# Swapping residues in a nanobody against ribosome silencing factor

The starting design is a 121-residue nanobody that lies across the strands and a neighbouring helix of ribosome silencing factor from Planctomycetota. Every structure and binding effect described here is computed, and none is measured.

Target sequence: MPTMQQVSEIVDKVRTRLKDAESDGVYLKVVDERLDDDWLYIVVAPTRPGVRASDHARLMSRVERELRQQGDDKVLLVPAIED

Starting binder: QVQLVESGGGSVQAGGSLRLSCAASGYTVSSFLTAWFRQAPGKGDERVAVILPILGSTNYADSVKGRFTISQDNAKNTVYLQMNSLKPEDTALYYCASIRYGSDGSLNINWGQGTQVTVSS

Co-folded model of the target and the binder:
Amino acid sequence: MPTMQQVSEIVDKVRTRLKDAESDGVYLKVVDERLDDDWLYIVVAPTRPGVRASDHARLMSRVERELRQQGDDKVLLVPAIED
Amino acid sequence: QVQLVESGGGSVQAGGSLRLSCAASGYTVSSFLTAWFRQAPGKGDERVAVILPILGSTNYADSVKGRFTISQDNAKNTVYLQMNSLKPEDTALYYCASIRYGSDGSLNINWGQGTQVTVSS
């Protein structure tokens, strides 16, 4: 079970990586996070209209892969559902 | 009431193919994110494929790109993982998850039990 400090550090890593991706034209932000049964779910949403769904999926997968490479392998990024 | 049941695992020689199924009940598959994970002995969990809700955009781990394809069949309410050109390093317990974050802030998370894939050289 990760500590609250470990959760905060992981979420900050995600925020940094999402901010860095803005230079590639992909605009996502963290809007929520939930720890459930040792899995950390980090909810992301577009900050602007027109974020392509393929870019959304690709960035989420890249961030998850980078976190796994650092040993954070029970983290999943989740899109906020827009109607 | 939500259930995910994986099937399609088994033993196959290197270079072979398998198709895994993640059959869902209690929700509509296109409204949830669905992901396939694998867990090999001595390794952490790896998300090998994901299909996002609504528009169905997909993404893959680099280790499986070009060999694995995630898809969904809305009529059967099932998500598939087609695995081609299998390698011994693909040996793992494969399991699916479905996740939806609703506009009310609710998070609905469902995990399958997994199906074993064994690839022999």

Numbering runs sequentially along each chain, without an antibody scheme. The binder's CDR3 loop covers the strands, with its Ile99, Leu107 and Ile109 around target Tyr41 and its Tyr101 reaching target Asp32 and Ile81. CDR2 spans target Pro79 and the helix, while Leu33 in CDR1 also meets that proline. The binder's framework rests against target Trp39 and forms salt bridges with target Glu64 and Arg65.

Each mutant applies swaps to the binder, starting from the best design so far.

## 1. L52V and I54S

In CDR2, Leu52 touches target Ala57 and Pro79, while Ile54 has no steady partner. With valine and serine in their places, predicted binding is stronger, and both swaps carry forward.

Val52 keeps target Pro79, and Ser54 grazes it. The binder shifts, bringing its Leu55 against target His56 and Ala57. The smaller side chains may let the loop settle against the helix, though neither can be credited alone.

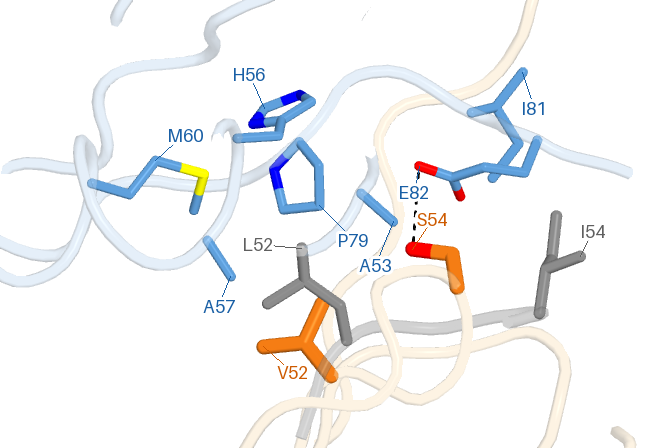
L52V and I54S near target Ala57, Pro79 and Ile81, with old side chains gray, new ones orange and target residues blue. Here and below, any dashes link polar atoms that lie close in one sampled model; a bond that most other predictions lack is treated as absent in the text.

## 2. L55Y and Y101V

Binder Leu55 nestles among target Ala53, His56, Ala57, Met60 and Pro79. Binder Tyr101 hydrogen-bonds to target Asp32, lies against Val43 and Ala80, and pairs its backbone with Ile81. Enlarging the first and shrinking the second is predicted to weaken binding greatly.

No reliable pose emerges, so the new contacts are unknown. Either swap could spoil a close fit.

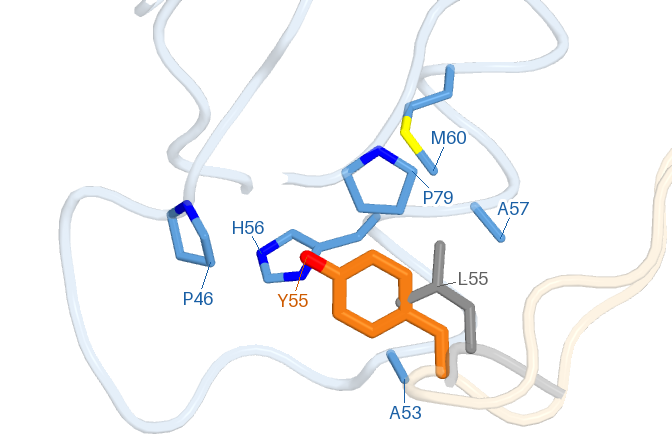
L55Y among target Ala53, His56, Ala57, Met60 and Pro79.

## 3. Y101W and L107N

Tryptophan replaces Tyr101, the partner of target Asp32, and asparagine replaces Leu107, which lies against target Arg34 and Tyr41. The calculation strongly disfavors the pair.

The binder cannot be placed with confidence. Tryptophan lacks tyrosine's hydroxyl and asparagine gives up nonpolar surface, so both are plausible causes.

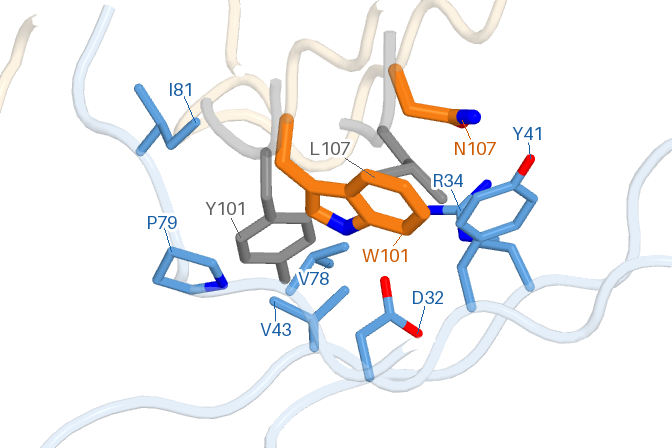
Y101W and L107N near target Asp32, Arg34, Tyr41 and Val43.

## 4. S31Q, R100F, Y101R and G105I

Binder Ser31 grazes target Ile81, and binder Arg100 rests on it. In CDR3, Tyr101 bonds to target Asp32, which Gly105 only brushes. Predicted binding is far weaker after these swaps.

The pose is too uncertain to interpret. Arginine could in principle pair with target Asp32, but nothing here shows such a benefit.

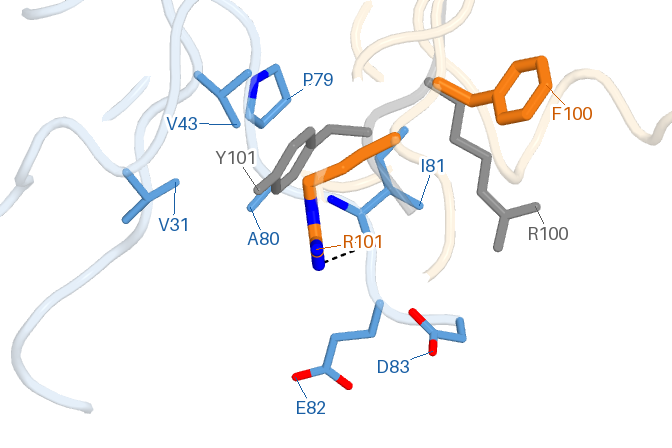
Y101R and R100F near target Val43, Ile81, Glu82 and Asp83.

## 5. T28S, V52Y, S103N and D104S

Binder Val52 touches target Pro79, and binder Ser103 skims target Ile81. Neither Thr28 nor Asp104 holds a steady contact. This mutant is favored by the calculation and becomes the best design so far.

Tyr52 now spans target Met60 and Pro79, and Asn103 hydrogen-bonds to target Asp83, while both new serines stay free. The ring's wider nonpolar coverage is a likely contributor, although the swaps are not separated.

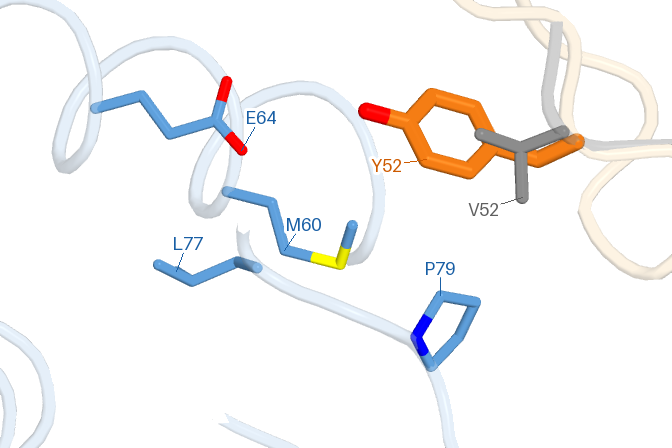
V52Y beside target Met60, Glu64, Leu77 and Pro79.

## 6. L33Y and Y101Q

Leu33, now against target Val78, becomes tyrosine, and Tyr101 trades its ring beside target Val43 for glutamine. The result is much weaker predicted binding.

There is no dependable pose to inspect. Crowding at binder position 33, loss of the ring at 101, or both could be responsible.

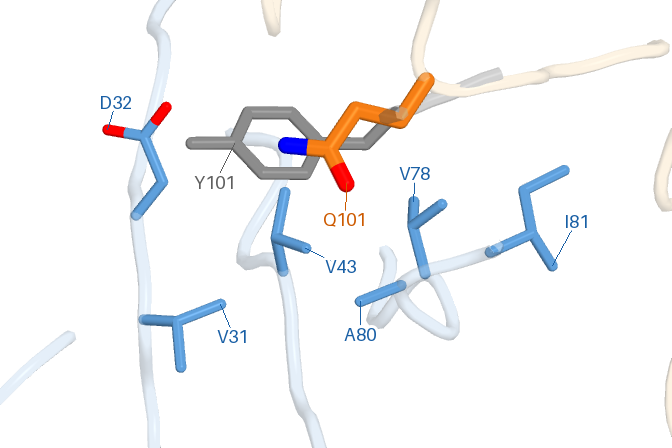
Y101Q near target Asp32, Val43, Ala80 and Ile81.

## 7. L33F, Y52H, G102Y and N103V

Binder Leu33 and Tyr52 cover target Val78, Met60 and Pro79 between them. In CDR3, Gly102 brushes target Ile81 and Asn103 bonds to target Asp83. Together the swaps are heavily disfavored by the calculation.

With all three CDR loops altered and no trustworthy pose, the cause cannot be assigned.

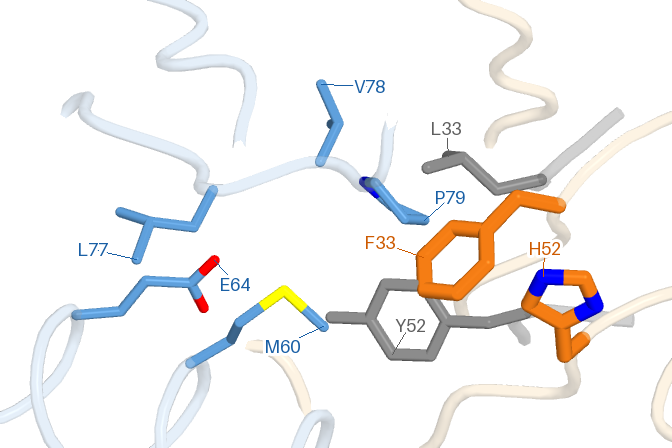
Y52H and L33F near target Met60, Val78 and Pro79.

## 8. L33E and G102S

Glutamate replaces Leu33 against target Val78, and serine replaces Gly102 at the edge of target Ile81. Predicted binding falls sharply.

Glu33 only skims target Leu77, Val78 and Pro79, and Ser102 makes glancing contacts. A carboxylate probably suits this nonpolar strand poorly, though losing glycine's flexibility may matter too.

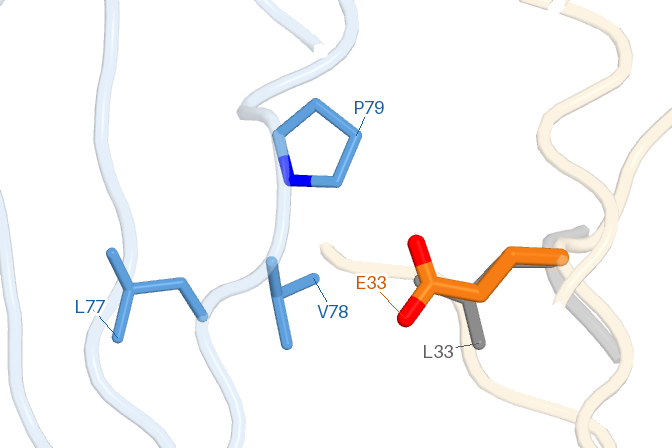
L33E beside target Leu77, Val78 and Pro79.

## 9. L55M and Y101E

Leu55, lodged between the target's helix and Pro79, becomes methionine, while Tyr101, bonded to target Asp32, becomes glutamate. These swaps are predicted to weaken binding severely.

Met55 has no lasting contact. Glu101 still touches target Val43 and Ala80, but it loses the hydrogen bonds and puts negative charge beside target Asp32. Lost packing and repulsion likely combine.

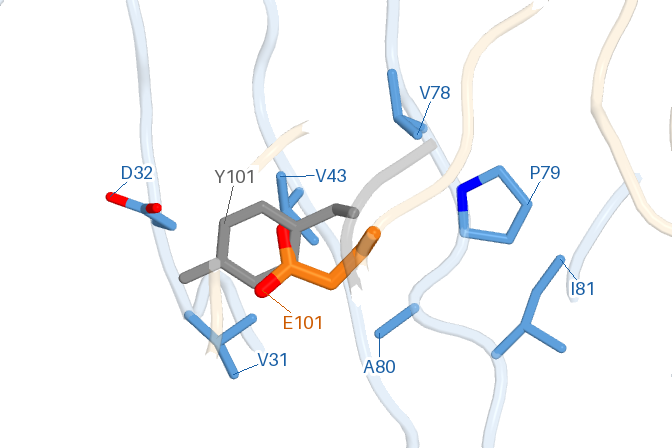
Y101E near target Asp32, Val43, Ala80 and Ile81.

## 10. Y101N and N103M

Binder Tyr101 and Asn103 hydrogen-bond to target Asp32 and Asp83, respectively. With asparagine and methionine there, predicted binding is weaker.

Asn101 keeps target Val43 and the backbone pairing with Ile81, but loses Asp32. Met103 lies against target Ala45, Ala80 and Glu82, and binder Ser104 bonds to target Asp83. These additions may partly offset the missing tyrosine.

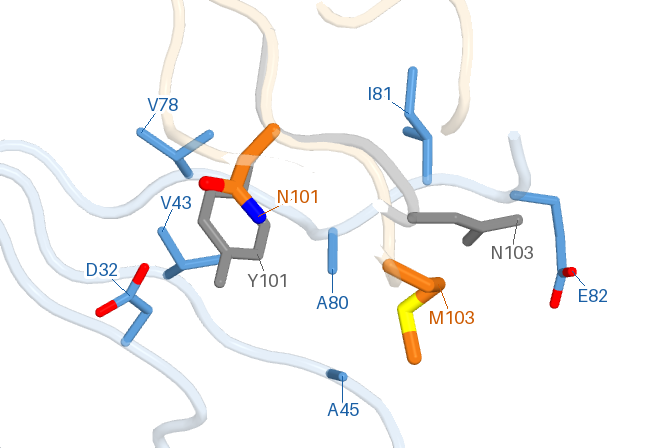
Y101N and N103M near target Asp32, Val43, Ala45 and Glu82.

## 11. L33Y, L55I, S57L and G105V

Binder Leu33 meets target Val78, and Leu55 sits against the helix. Binder Ser57 grazes target Ala57, and the Gly105 backbone bonds to target Arg34. The calculation disfavors this mutant by a wide margin.

Tyr33 bonds to the backbone of target Pro79, and Leu57 reaches target Met60. However, Ile55 loses target Ala53 and Met60, and Val105 loses the bond to target Arg34. The new contacts apparently do not repay those given up.

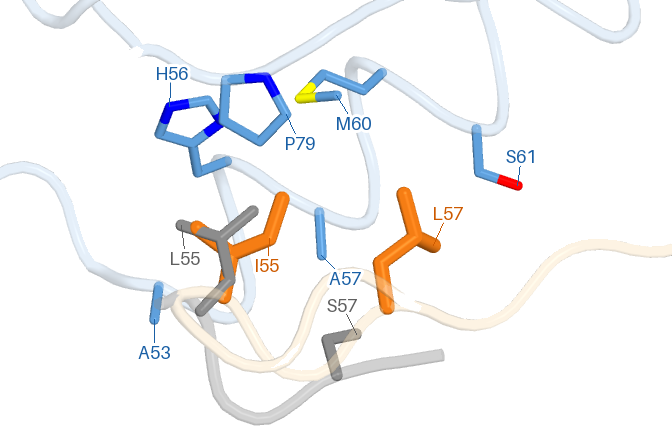
L55I and S57L near target Ala53, His56, Ala57 and Met60.

## 12. I99F and I109F

These CDR3 isoleucines flank target Tyr41, with Ile99 also touching target Val78 and Ile109 touching target Asp36. Making both phenylalanine leaves predicted binding far weaker.

Both rings retain target Tyr41. Phe99 exchanges target Val78 for Leu76, and Phe109 adds target Arg34. The contacts do not explain so large a loss, though the rings may fit awkwardly.

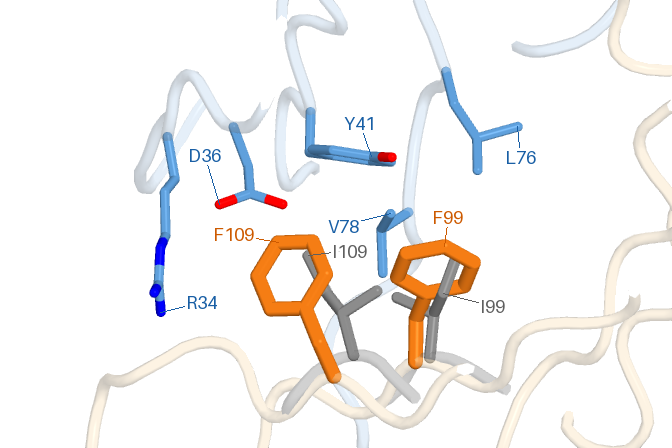
I109F and I99F around target Arg34, Tyr41, Leu76 and Val78.

## 13. L55I and N103Q

Leu55, against the target's helix and Pro79, becomes its isomer, and Asn103, bonded to target Asp83, grows by one carbon. The pair is strongly disfavored by the calculation.

Ile55 touches only target Ala53 and Ser54, while Gln103 rests on target Glu82 without the hydrogen bond. Branching nearer the backbone may keep isoleucine from filling leucine's place.

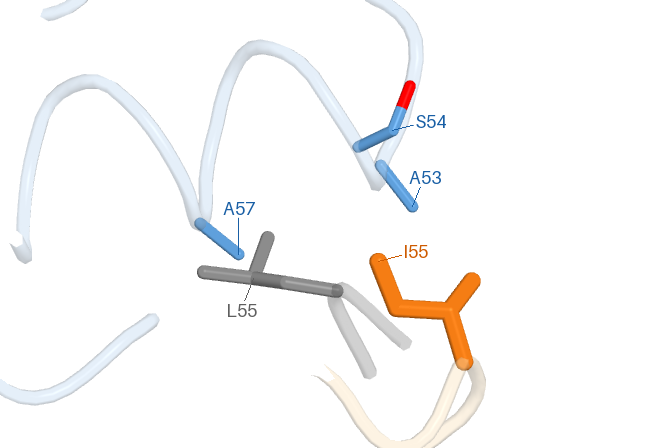
L55I near target Ala53, Ser54 and Ala57, with the old binder laid onto the new pose.

## 14. Y52I, L55T, I99V and Y101L

Binder Tyr52 and Leu55 share target Met60 and Pro79, while binder Ile99 and Tyr101 cover the strands around target Tyr41 and Val43. Shrinking all four is predicted to weaken binding greatly.

No convincing pose remains, plausibly because CDR2 and CDR3 lose packing surface at once.

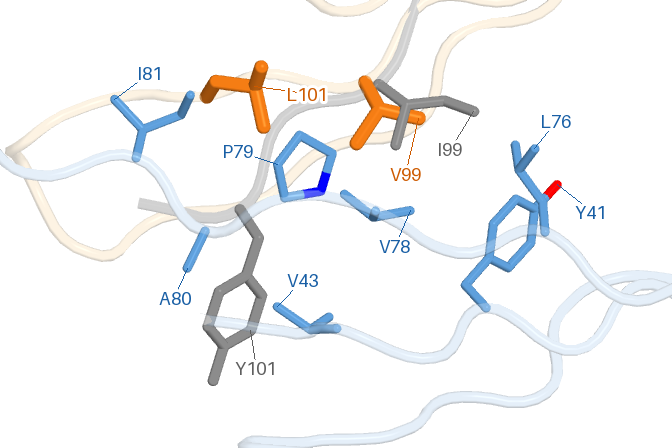
Y101L and I99V near target Tyr41, Val43 and Val78, with the mutant laid onto the earlier design's pose.

## 15. L55Y and N103R

Tyrosine takes Leu55's place against the helix, and arginine replaces Asn103 at target Asp83. Predicted binding weakens.

Arg103 forms a salt bridge with target Glu82, but Tyr55 keeps only target Ala53, and binder Leu33 loses target Val78. The ring seems too large for leucine's niche, and the new charge pair apparently cannot compensate.

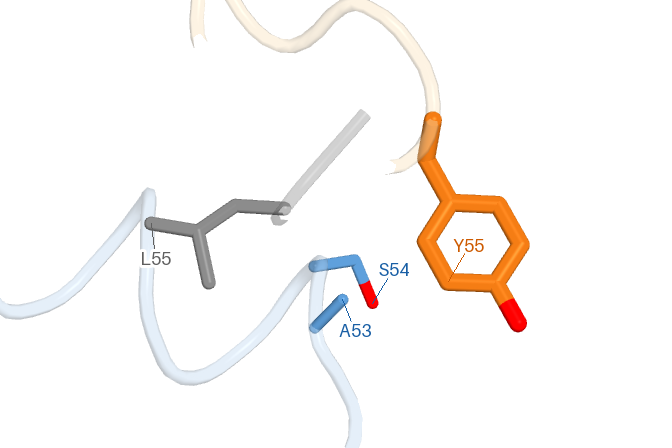
L55Y near target Ala53 and Ser54, with the old binder laid onto the new pose.

## 16. S31R and N103S

Ser31, which has no steady partner, becomes arginine, and Asn103, bonded to target Asp83, returns to serine. Predicted binding is essentially unchanged, and neither swap is kept.

Arg31 finds no partner either, and Ser103 just brushes target Asp83. Unless the swaps offset each other, the asparagine's hydrogen bond contributes little.

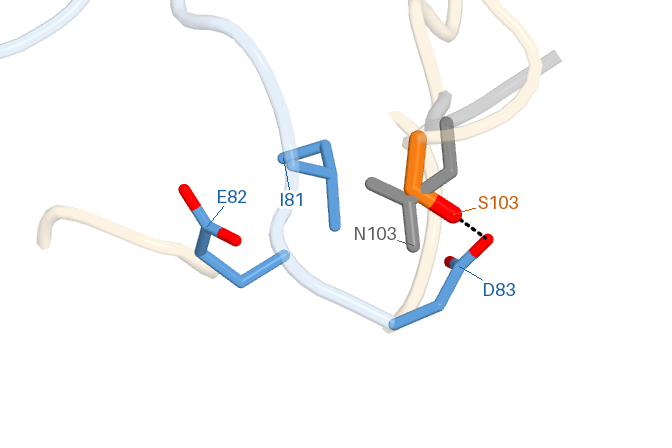
N103S beside target Ile81, Glu82 and Asp83.

## 17. S57L, N59L, Y101N and N103K

In CDR2, Ser57 grazes target Ala57, and Asn59 hydrogen-bonds to target Ser61 and Glu64. Binder Tyr101 and Asn103 bond to target Asp32 and Asp83. This mutant has much weaker predicted binding.

The leucines touch the helix without hydrogen bonds, Asn101 makes only faint contacts, and Lys103 holds target Asp83 without a salt bridge. Binder Arg100 also loses its bridge to that aspartate. Losing polar contacts in both loops probably adds up.

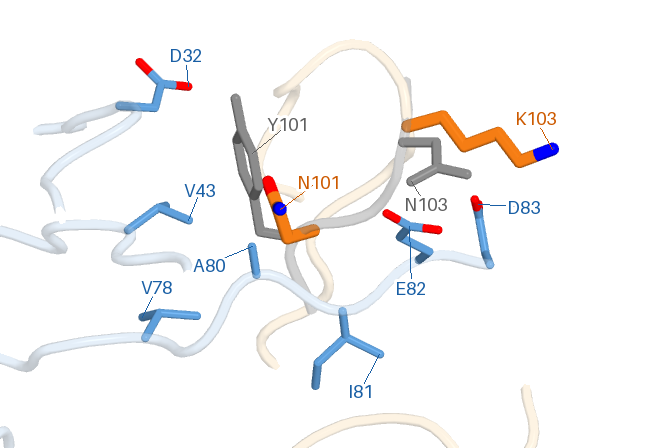
Y101N and N103K near target Asp32, Val43, Ile81 and Asp83.

## 18. S106I and N108T

Isoleucine and threonine replace Ser106 and Asn108, CDR3 residues with no steady target contact. The swaps are predicted to strengthen binding, and both are kept.

Neither new residue holds the target, but binder Asn103 gains contact with target Glu82 and a hydrogen bond to the backbone of Asp83. Beta-branched residues favor extended backbones and may steady the loop, though the contacts cannot establish this.

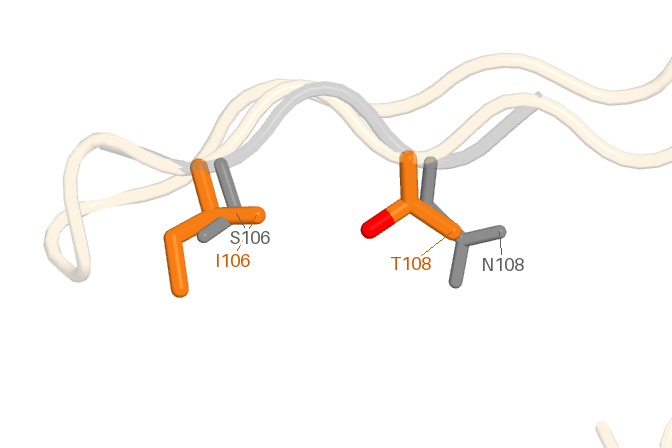
S106I and N108T, with no target residue close enough to be drawn.

## 19. L55M and S57V

Methionine replaces Leu55 between the target's helix and Pro79, and valine replaces Ser57, which skims target Ala57. Predicted binding drops steeply.

Met55 keeps target Ala53, His56 and Pro79 but loses Ala57 and Met60, while Val57 meets target Ala53 and Ser54. An unbranched chain may fill the niche less well, or valine may displace the loop.

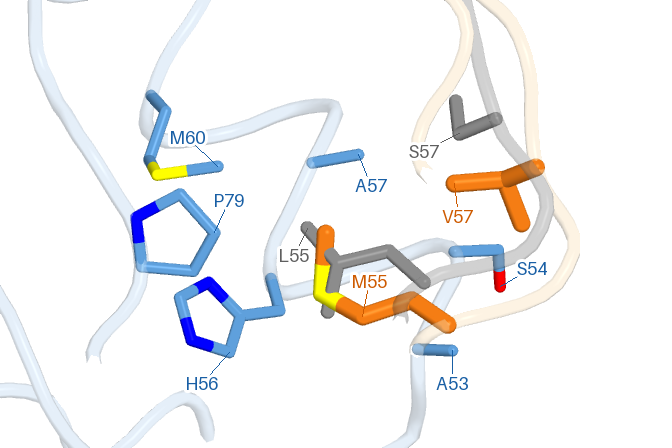
L55M and S57V near target Ala53, Ser54, Ala57 and Met60.

## The final design and what this target wants

The best design overall is mutant 18, which carries T28S, L52Y, I54S, S103N, D104S, S106I and N108T relative to the start. Its predicted binding is far stronger than the starting design's, and its interface is modelled with confidence.

Final binder: QVQLVESGGGSVQAGGSLRLSCAASGYSVSSFLTAWFRQAPGKGDERVAVIYPSLGSTNYADSVKGRFTISQDNAKNTVYLQMNSLKPEDTALYYCASIRYGNSGILTINWGQGTQVTVSS

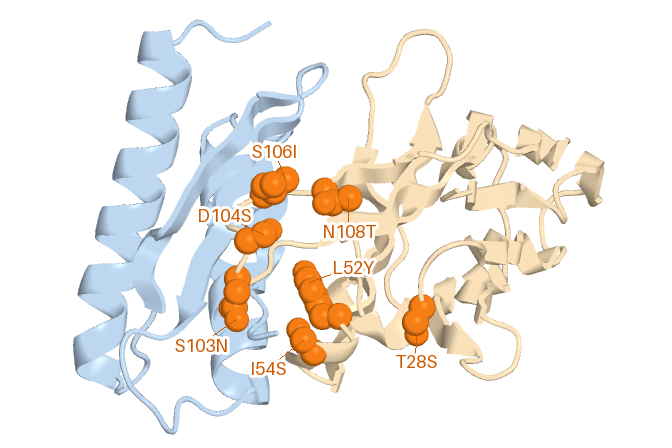
The whole final complex, with the target pale blue, the binder pale orange and side chains that differ from the start as orange spheres.

The predictions favor closely fitted nonpolar side chains where the target's helix meets its strands. Binder Leu55 fills the niche formed by target Ala53, His56, Ala57, Met60 and Pro79. Beside it, binder Tyr52 covers target Met60 and Pro79, and binder Leu33 rests on target Val78.

Across the strands, they favor tyrosine at binder position 101, whose ring covers target Val43 and Ala80 while its hydroxyl can reach Asp32. The binder's aliphatic Ile99, Leu107 and Ile109 surround target Tyr41, and its framework holds target Trp39. Polar partners complete the modelled interface, with binder Asn59 at target Ser61 and Glu64, and binder Arg100 and Asn103 at target Asp83. Serine also appears acceptable at 103.

The predictions argue against replacing binder Leu33, Leu55 or Tyr101. Every mutant that does so is disfavored, although none changes those positions alone. They also discourage acidic side chains facing target Val78 or Asp32, and paired phenylalanines around target Tyr41. The favored designs preserve this core and adjust its surroundings, including loop residues that make no steady contact with the target.